# Substitutions in an antibody Fv directed at an Mth938-like protein

The target, an Mth938-like domain-containing protein from Legionellaceae: MEIQLESTEPHTIRSYSDQSVLVSDKTLYHSCIISRQSIQTTWPIHTIEELTVDHLAALLQDKPDVIILGHTGKPTLLPHIASELSKQKIGIECMPLGAACRTFNVLLSEHRAVVLGIILAG

The starting Fv: VH: EVQLVESGGGLVQPGGSLRLSCAASGFTSDIYEIHWVRQAPGKGLEWVASIFPVNNLTSYADSVKGRFTISADTSKNTAYLQMNSLRAEDTAVYYCARVDFTPGFILSLVPTDFYWGQGTLVTVSS VL: DIQMTQSPSSLSASVGDRVTITCRASQSISNDLAWYQQKPGKAPKLLIYSANTLQSGVPSRFSGSRSGTDFTLTISSLQPEDFATYYCQQDFYTPWTFGQGTKVEIK

The two are predicted to dock like this:
């Protein structure tokens, strides 16, 4: 599949900073979950270290094949969560916020079932 | 063979505007990111902004947010930095830098190569 | 933002000396650290990327290493053309941040 440089997907990420993300002409200042289908703005998590199995329901709402978690902290692995999602054939990867936004935009343009979790300290 | 060439620098009064260009040639990767980095006279290097061409994903340093706009025209292999409301502290040599990535072989994109242009001088002075 | 603390700010050395420059990141950045050489009036020149990988065309007297959040650039035998200012840079995330620079001068 050819990578498209422009996307008609309304939920692609337009801009980001350490404190915010711009999507659908709205600047979001708090942790959120973004997919082709929805933008969830009430995700009560502020650091990647807070993420537990109980937080997975919100990430799984739109039935992803792949979950990307973007954050502004130090490199982090989620081995317990990754193991749980692997049982359902769902991949998860944590990365810096910029890398997460780039990866999400590429996967969305390839029509993948991807969910982006954005973790902001605010 | 690969080359980045900045242009558009010059002398401008405070409150004025300039548009910088970064023309790329010889590159073969479709997955890349363009950065602007500046260096004030006698000072170190400061990151300014970046653009990733998939949906023109941008990011800005706090010092320029709201005043500068980075953009790209992929058909011309050129990135731009529109600088508005210029201040004396924006005086610097502005470098264009390019990061190429491995195609989405796995989930994360991996930077593979870094390139820099030779810079263009912007002087903001009364 | 990730602070990059580079030391020393300057040093004097003789041709043939072993020179080391250190850079400390304020958090883990994996191996996402580059070293640049810059001469007056010139663009930065990439020497080392990914902490310890030598850029093509850079002399083998340059090397890099990492220990946790501490990174080191080593010039094993200083040459006359090595007079310059050296910068470290993290590319783990944006904003990219640079060390303050180390000016290397002949004694």
């Amino acid at each position: 599949m050819e990578i498209q440089l422009e996307s008609t997907e309304p939920h692609t990420i337009r801009s980001y900073s350490d404190q915010s993300v711009l999507v659908s002409d709205k600047t979001l200042y708090h942790s959120c979950i973004i997919s082709r289908q929805s933008i969830q703005t009430t995700w009560p998590i502020h650091t990647i270290e807070e993420l537990t199995v109980d937080h997975l329901a919100a990430l799984l709402q739109d039935k992803p094949d792949v979950i990307i978690l973007g954050h502004t902290g130090k490199p982090t692995l989620l081995p317990h969560i990754a193991s749980e999602l692997s049982k359902q054939k769902i991949g998860i990867e944590c990365m810096p916020l910029g890398a997460a936004c780039r990866t999400f935009n590429v996967l969305l343009s390839e029509h993948r079932a991807v969910v982006l979790g954005i973790i902001l300290a605010g | 063979e690969v080359q980045l060439v900045e242009s558009g620098g010059g002398l401008v009064q405070p409150g004025g505007s300039l548009r910088l260009s970064c023309a790329a040639s010889g590159f073969t990767s479709d997955i890349y990111e363009i950065h602007w980095v500046r260096q004030a006279p006698g000072k170190g290097l400061e990151w300014v902004a970046s653009i990733f061409p998939v949906n023109n994903l941008t990011s800005y340093a706090d010092s320029v947010k709201g005043r500068f706009t980075i953009s790209a025209d992929t058909s011309k292999n050129t990135a731009y930095l529109q600088m508005n409301s210029l201040r004396a502290e924006d005086t610097a040599v502005y470098y264009c830098a390019r990061v190429d990535f491995t195609p989405g072989f796995i989930l994360s994109l991996v930077p593979t190569d870094f390139y820099w242009g030779q810079g263009t001088l912007v002087t903001v002075s009364s | 933002d990730i602070q990059m603390t580079q030391s020393p700010s300057s040093l004097s050395a003789s041709v043939g000396d072993r020179v080391t420059i250190t850079c400390r990141a304020s958090q883990s950045i994996s191996n996402d650290l580059a070293w640049y050489q810059q001469k007056p009036g010139k663009a930065p020149k990439l020497l080392i990327y990914s902490a310890n990988t030598l850029q093509s065309g850079v002399p083998s007297r340059f090397s890099g290493s990492r220990s946790g959040t501490d990174f080191t650039l080593t010039i094993s035998s200083l040459q006359p053309e090595d007079f310059a200012t050296y910068y470290c840079q993290q590319d783990f995330y944006t904003p990219w941040t640079f060390g303050q620079g180390t000016k290397v001068e002949i004694k």

The site spanned a target strand bearing Arg14 to Tyr16, a helix bearing Arg102 and Val106, and a patch around Glu93 and Pro96. Residues are numbered sequentially along each chain. All structures and binding effects were predicted rather than measured, and may be mistaken. Each mutant was compared with the working design, the best so far.

## Mutant 1

Heavy-chain Thr58 was changed to Val and light-chain Gln27 to Lys. Thr58 had hydrogen-bonded to target Arg14, Ser15 and Tyr16, while Gln27 had grazed target Gly73 and Lys74. The mutant was predicted to bind more poorly. Val58 lost the side-chain bond to Ser15 and the backbone bond to Tyr16, a plausible cost, though Lys27 may have contributed.

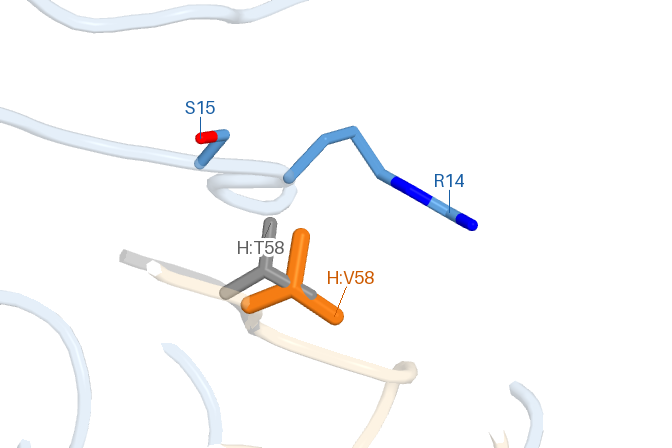
Heavy-chain Thr58 to Val beside target Arg14 and Ser15, with the old side chain gray, the new orange and target residues blue. Throughout, dashed lines are the polar contacts of just the one model drawn; the discussion ignores those that don't recur across predictions.

## Mutant 2

Light-chain Pro95, which had no steady target contact, was changed to Lys. The modelled interaction suffered greatly. Lys95 only brushed target Asp18, so contacts did not explain the loss; proline's rigid ring may have shaped the loop.

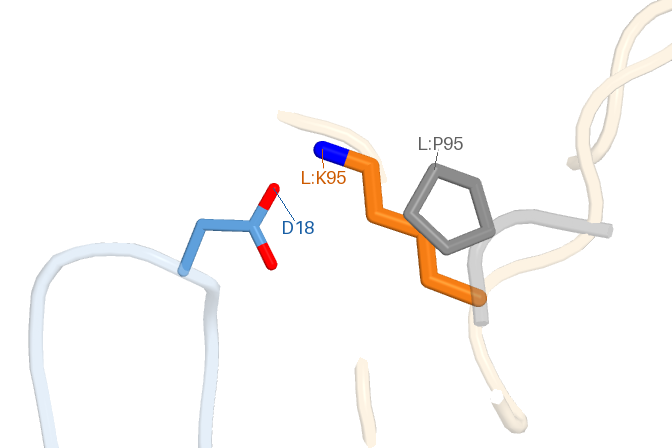
Light-chain Pro95 to Lys, with target Asp18.

## Mutant 3

Heavy-chain Phe101, which lay against target Arg102, was changed to Ser. Predicted binding was severely impaired, and no reliable complex emerged. An aromatic ring probably gave the arginine a broad surface that serine could not supply.

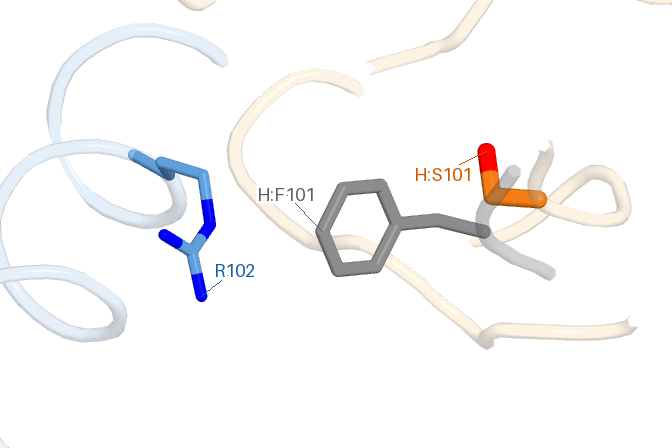
Heavy-chain Phe101 to Ser, overlaid on the earlier pose, with target Arg102.

## Mutant 4

Heavy-chain Phe52 was changed to Lys and light-chain Phe92 to Met. The former had rested on target Arg102 and Val106, the latter on target Pro75 and Pro96. The mutant was expected to bind far more poorly, and its placement was uncertain. Lysine might have repelled Arg102, but the two effects could not be separated.

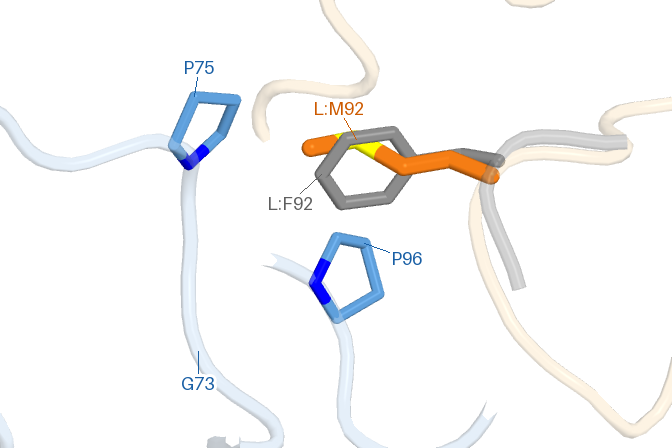
Light-chain Phe92 to Met, overlaid on the earlier pose, with target Gly73, Pro75 and Pro96.

## Mutant 5

Light-chain Phe92, lying against target Pro75 and Pro96, was changed to Tyr. The computed interaction benefited, and this became the working design. Tyr92 kept both proline contacts and hydrogen-bonded to the target Gly73 backbone, suggesting room for a hydroxyl at the edge of this nonpolar patch.

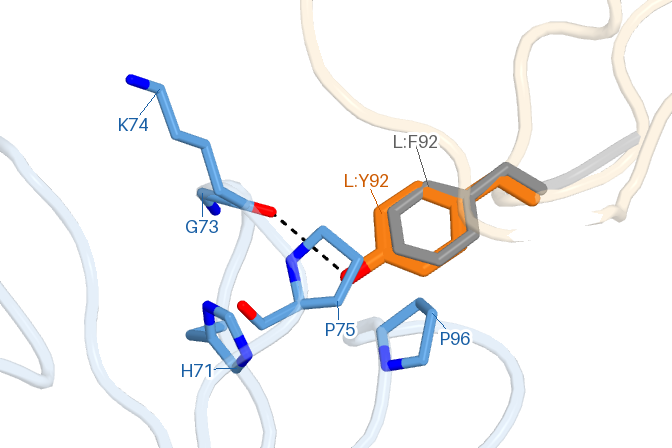
Light-chain Phe92 to Tyr, with target Gly73, Pro75 and Pro96.

## Mutant 6

Heavy-chain Asn55, touching target Thr12, was changed to Arg, and light-chain Tyr93, touching target Thr72 and Pro96, to Thr. Predicted binding was greatly impaired, with no dependable arrangement of the partners. Either a bulky cation near target Arg102 or the loss of a ring against Pro96 could have been responsible.

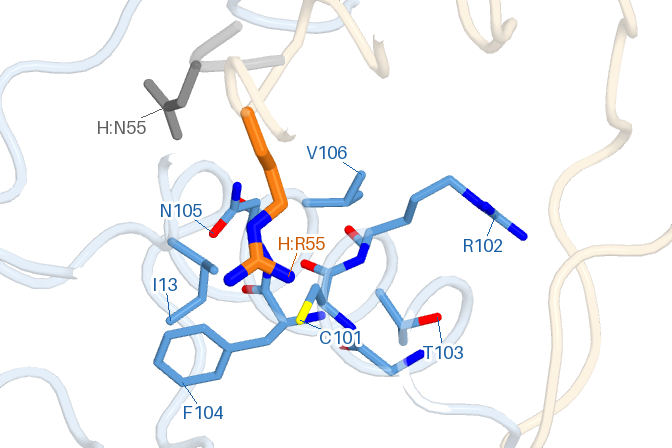
Heavy-chain Asn55 to Arg, overlaid on the earlier pose, with target Ile13, Arg102 and Asn105.

## Mutant 7

Heavy-chain Asp30, which grazed target Leu5, was changed to Phe. The mutant was predicted to be on par with the working design and was not kept. Phe30 found no steady partner and, although nearby contacts shifted, the position appeared peripheral.

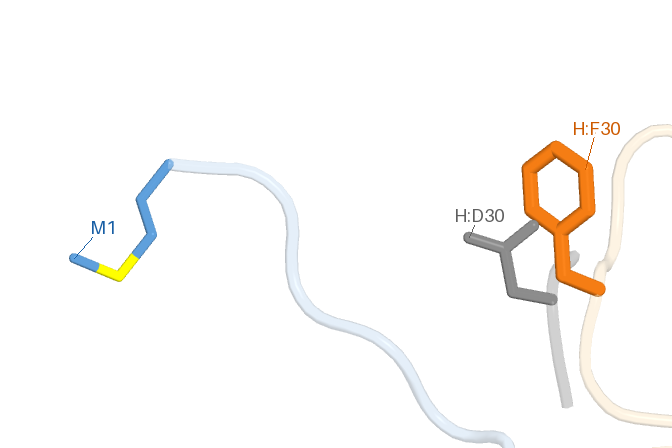
Heavy-chain Asp30 to Phe, with target Met1.

## Mutant 8

Heavy-chain Glu33 was changed to His and heavy-chain Thr58 to Gln. Glu33 had formed a salt bridge with target Arg102, and Thr58 had bonded to target Arg14, Ser15 and Tyr16. The modelled interaction suffered badly, leaving no trustworthy complex. Removing the arginine's countercharge or disturbing the strand pairing might each account for this.

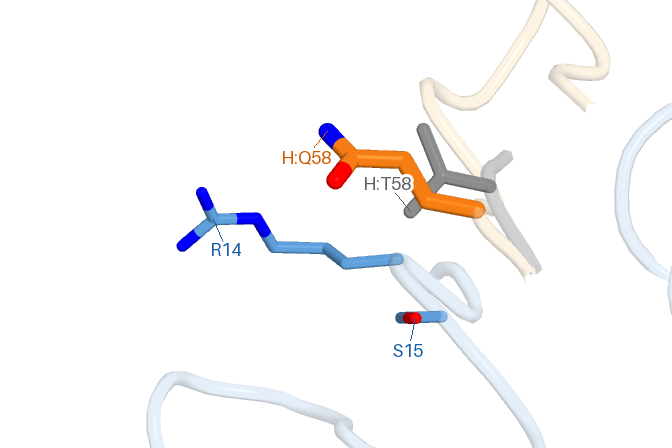
Heavy-chain Thr58 to Gln, overlaid on the earlier pose, with target Arg14 and Ser15.

## Mutant 9

Heavy-chain Ser108, now only skimming target Glu93, was changed to Arg. Predicted binding was preserved, and the working design stood. Arg108 formed a salt bridge with Glu93, bonded to the target Cys94 backbone and touched target Met95. The cost of desolvating and ordering a long, charged side chain may have offset these gains.

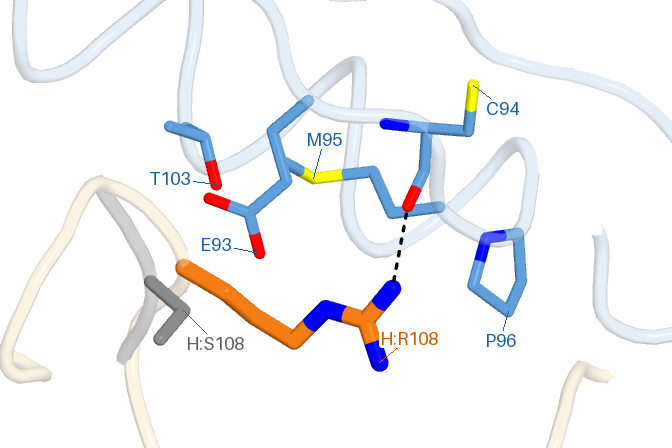
Heavy-chain Ser108 to Arg, with target Glu93, Cys94 and Met95.

## Mutant 10

Light-chain Thr94, hydrogen-bonded to target Tyr16, was changed to Leu. The mutant was predicted to be a much poorer binder. Leu94 lay against Tyr16 but could not bond to it, suggesting that a small polar partner suited this tyrosine better than nonpolar bulk.

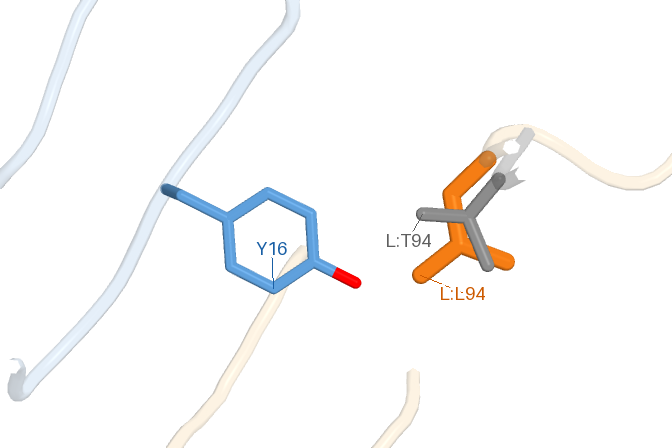
Light-chain Thr94 to Leu, with target Tyr16.

## Mutant 11

Heavy-chain Phe52, resting on target Arg102 and Val106, was changed to Tyr. The computed interaction suffered greatly, and the Fv could not be placed reliably. The added hydroxyl was apparently hard to accommodate in this background, for reasons the contacts did not reveal.

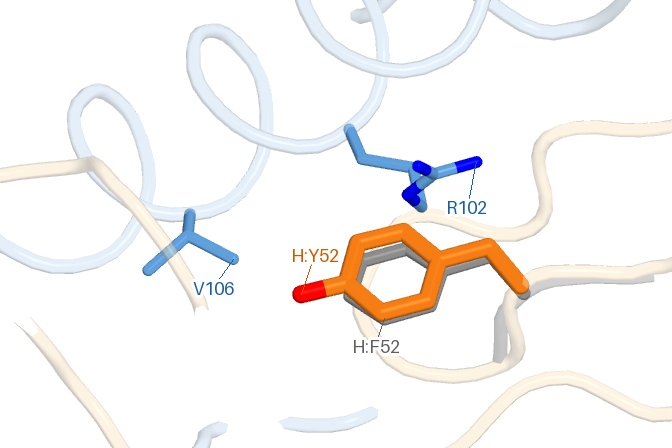
Heavy-chain Phe52 to Tyr, overlaid on the earlier pose, with target Arg102 and Val106.

## Mutant 12

Heavy-chain Phe52 was again changed to Tyr, now together with heavy-chain Ile106 to Ser. Phe52 had contacted target Arg102 and Val106; Ile106 had no steady partner. Predicted binding improved, and both substitutions entered the working design.

Tyr52 lay against Arg102, Ser106 grazed target Glu93, and heavy-chain Asn55 and Ser108 gained contacts with target Asn105 and Met95, respectively. Comparison with mutant 11 showed that Ser106 reversed the outcome, perhaps by letting its loop settle differently. Ser106 was never tested alone, so any benefit from Tyr52 remained unknown.

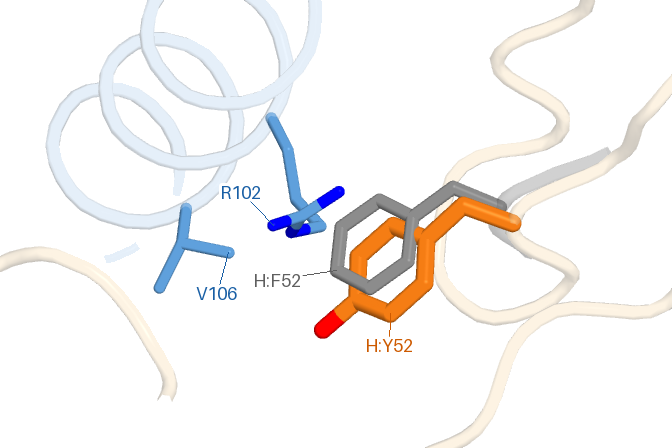
Heavy-chain Phe52 to Tyr, with target Arg102 and Val106.

## Mutant 13

Heavy-chain Leu57 was changed to Pro and light-chain Ser28 to Asn. Leu57 had nestled among target Ile13, Tyr16, Cys101 and Arg102, whereas Ser28 had brushed target Lys74 and Pro75. The mutant was expected to bind far more poorly and yielded no convincing complex. Proline could have removed packing and distorted the neighboring strand pairing, though its effect was not isolated.

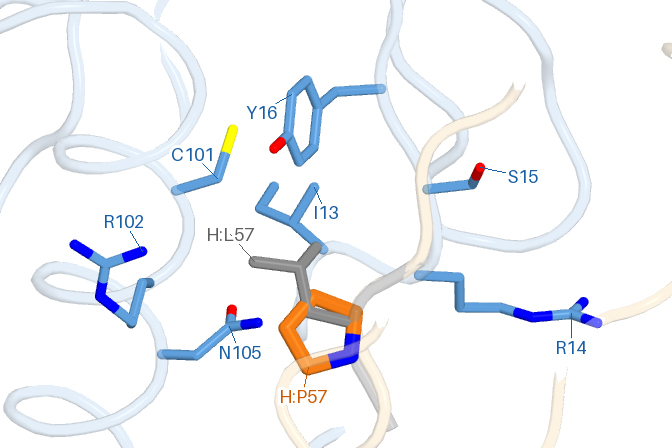
Heavy-chain Leu57 to Pro, overlaid on the earlier pose, with target Ile13, Tyr16, Cys101 and Arg102.

## Mutant 14

Heavy-chain Ser106, which grazed target Glu93, was changed to Thr. The modelled interaction was essentially unaffected, and serine was retained. Thr106 made the same glancing contact, suggesting that either small hydroxyl-bearing residue would serve.

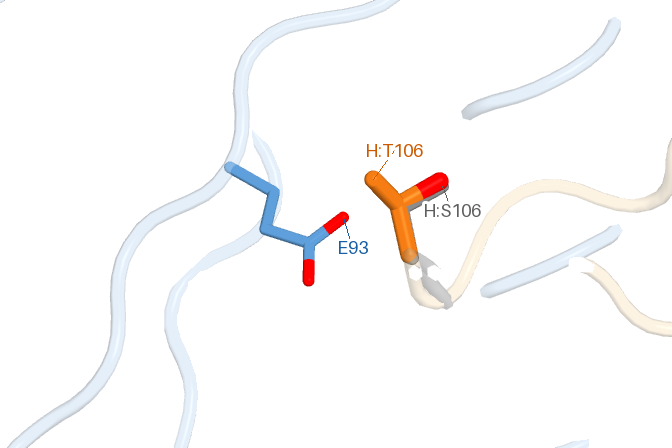
Heavy-chain Ser106 to Thr, with target Glu93.

## Mutant 15

Heavy-chain Asn55, touching target Asn105, was changed to Ser, and heavy-chain Leu107, which lay against target Glu93 and held it by a backbone hydrogen bond, to Tyr. Predicted binding improved, and both substitutions were kept.

Ser55 hydrogen-bonded to Asn105. Tyr107 retained the Glu93 contacts and extended over target Val66, Ile68 and Gly91. Heavy-chain Ser106 also gained a bond to Glu93, and heavy-chain Leu109 met target Arg102. Both the new polar bonds and the broader nonpolar coverage may have helped, but neither substitution could be credited alone.

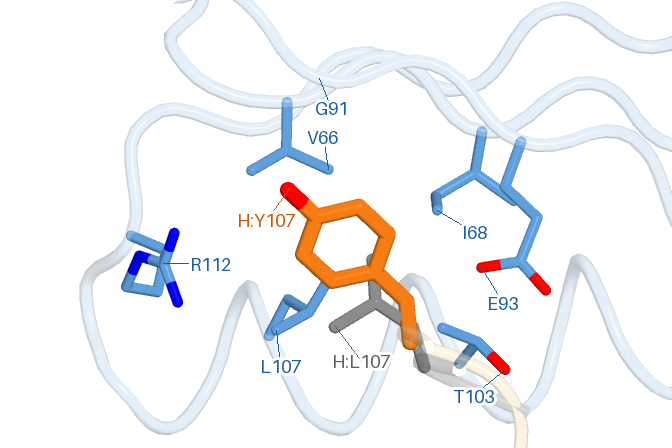
Heavy-chain Leu107 to Tyr, with target Val66, Ile68, Gly91 and Glu93.

## The resulting design

Mutant 15 was the best overall, predicted to bind far better than the starting Fv and with a confidently modelled interface. It carried heavy-chain Tyr52, Ser55, Ser106 and Tyr107, and light-chain Tyr92.

Its sequence: VH: EVQLVESGGGLVQPGGSLRLSCAASGFTSDIYEIHWVRQAPGKGLEWVASIYPVSNLTSYADSVKGRFTISADTSKNTAYLQMNSLRAEDTAVYYCARVDFTPGFSYSLVPTDFYWGQGTLVTVSS VL: DIQMTQSPSSLSASVGDRVTITCRASQSISNDLAWYQQKPGKAPKLLIYSANTLQSGVPSRFSGSRSGTDFTLTISSLQPEDFATYYCQQDYYTPWTFGQGTKVEIK

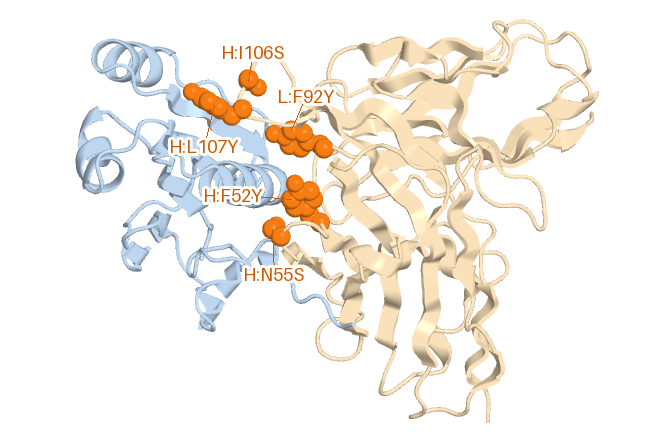
The final complex, with the target pale blue, the binder pale orange and side chains differing from the start as orange spheres.

## What the target favored

The predictions favored surrounding target Arg102 with an acid at heavy-chain 33, aromatic rings at heavy-chain 52 and 101, and leucine at heavy-chain 57. Heavy-chain Thr58 and Ser59 bonded along the target strand from Arg14 to Tyr16, and light-chain Thr94 gave Tyr16 a small polar partner.

The best model also placed small hydroxyl-bearing residues at heavy-chain 55, facing target Asn105, and at heavy-chain 106 and 108, facing target Glu93. Tyrosines covered the nonpolar patches: heavy-chain 107 over target Val66 and Ile68, and light-chain 92 and 93 around target Pro96.

The predictions argued against replacing heavy-chain Phe101 with serine, light-chain Pro95 with lysine or light-chain Thr94 with leucine, and against heavy-chain Tyr52 while Ile106 remained. Paired substitutions suggested, less firmly, avoiding positive charge near target Arg102 and changes at heavy-chain 57 and 58. Neither an extra salt bridge to target Glu93 nor a peripheral aromatic ring brought a predicted gain.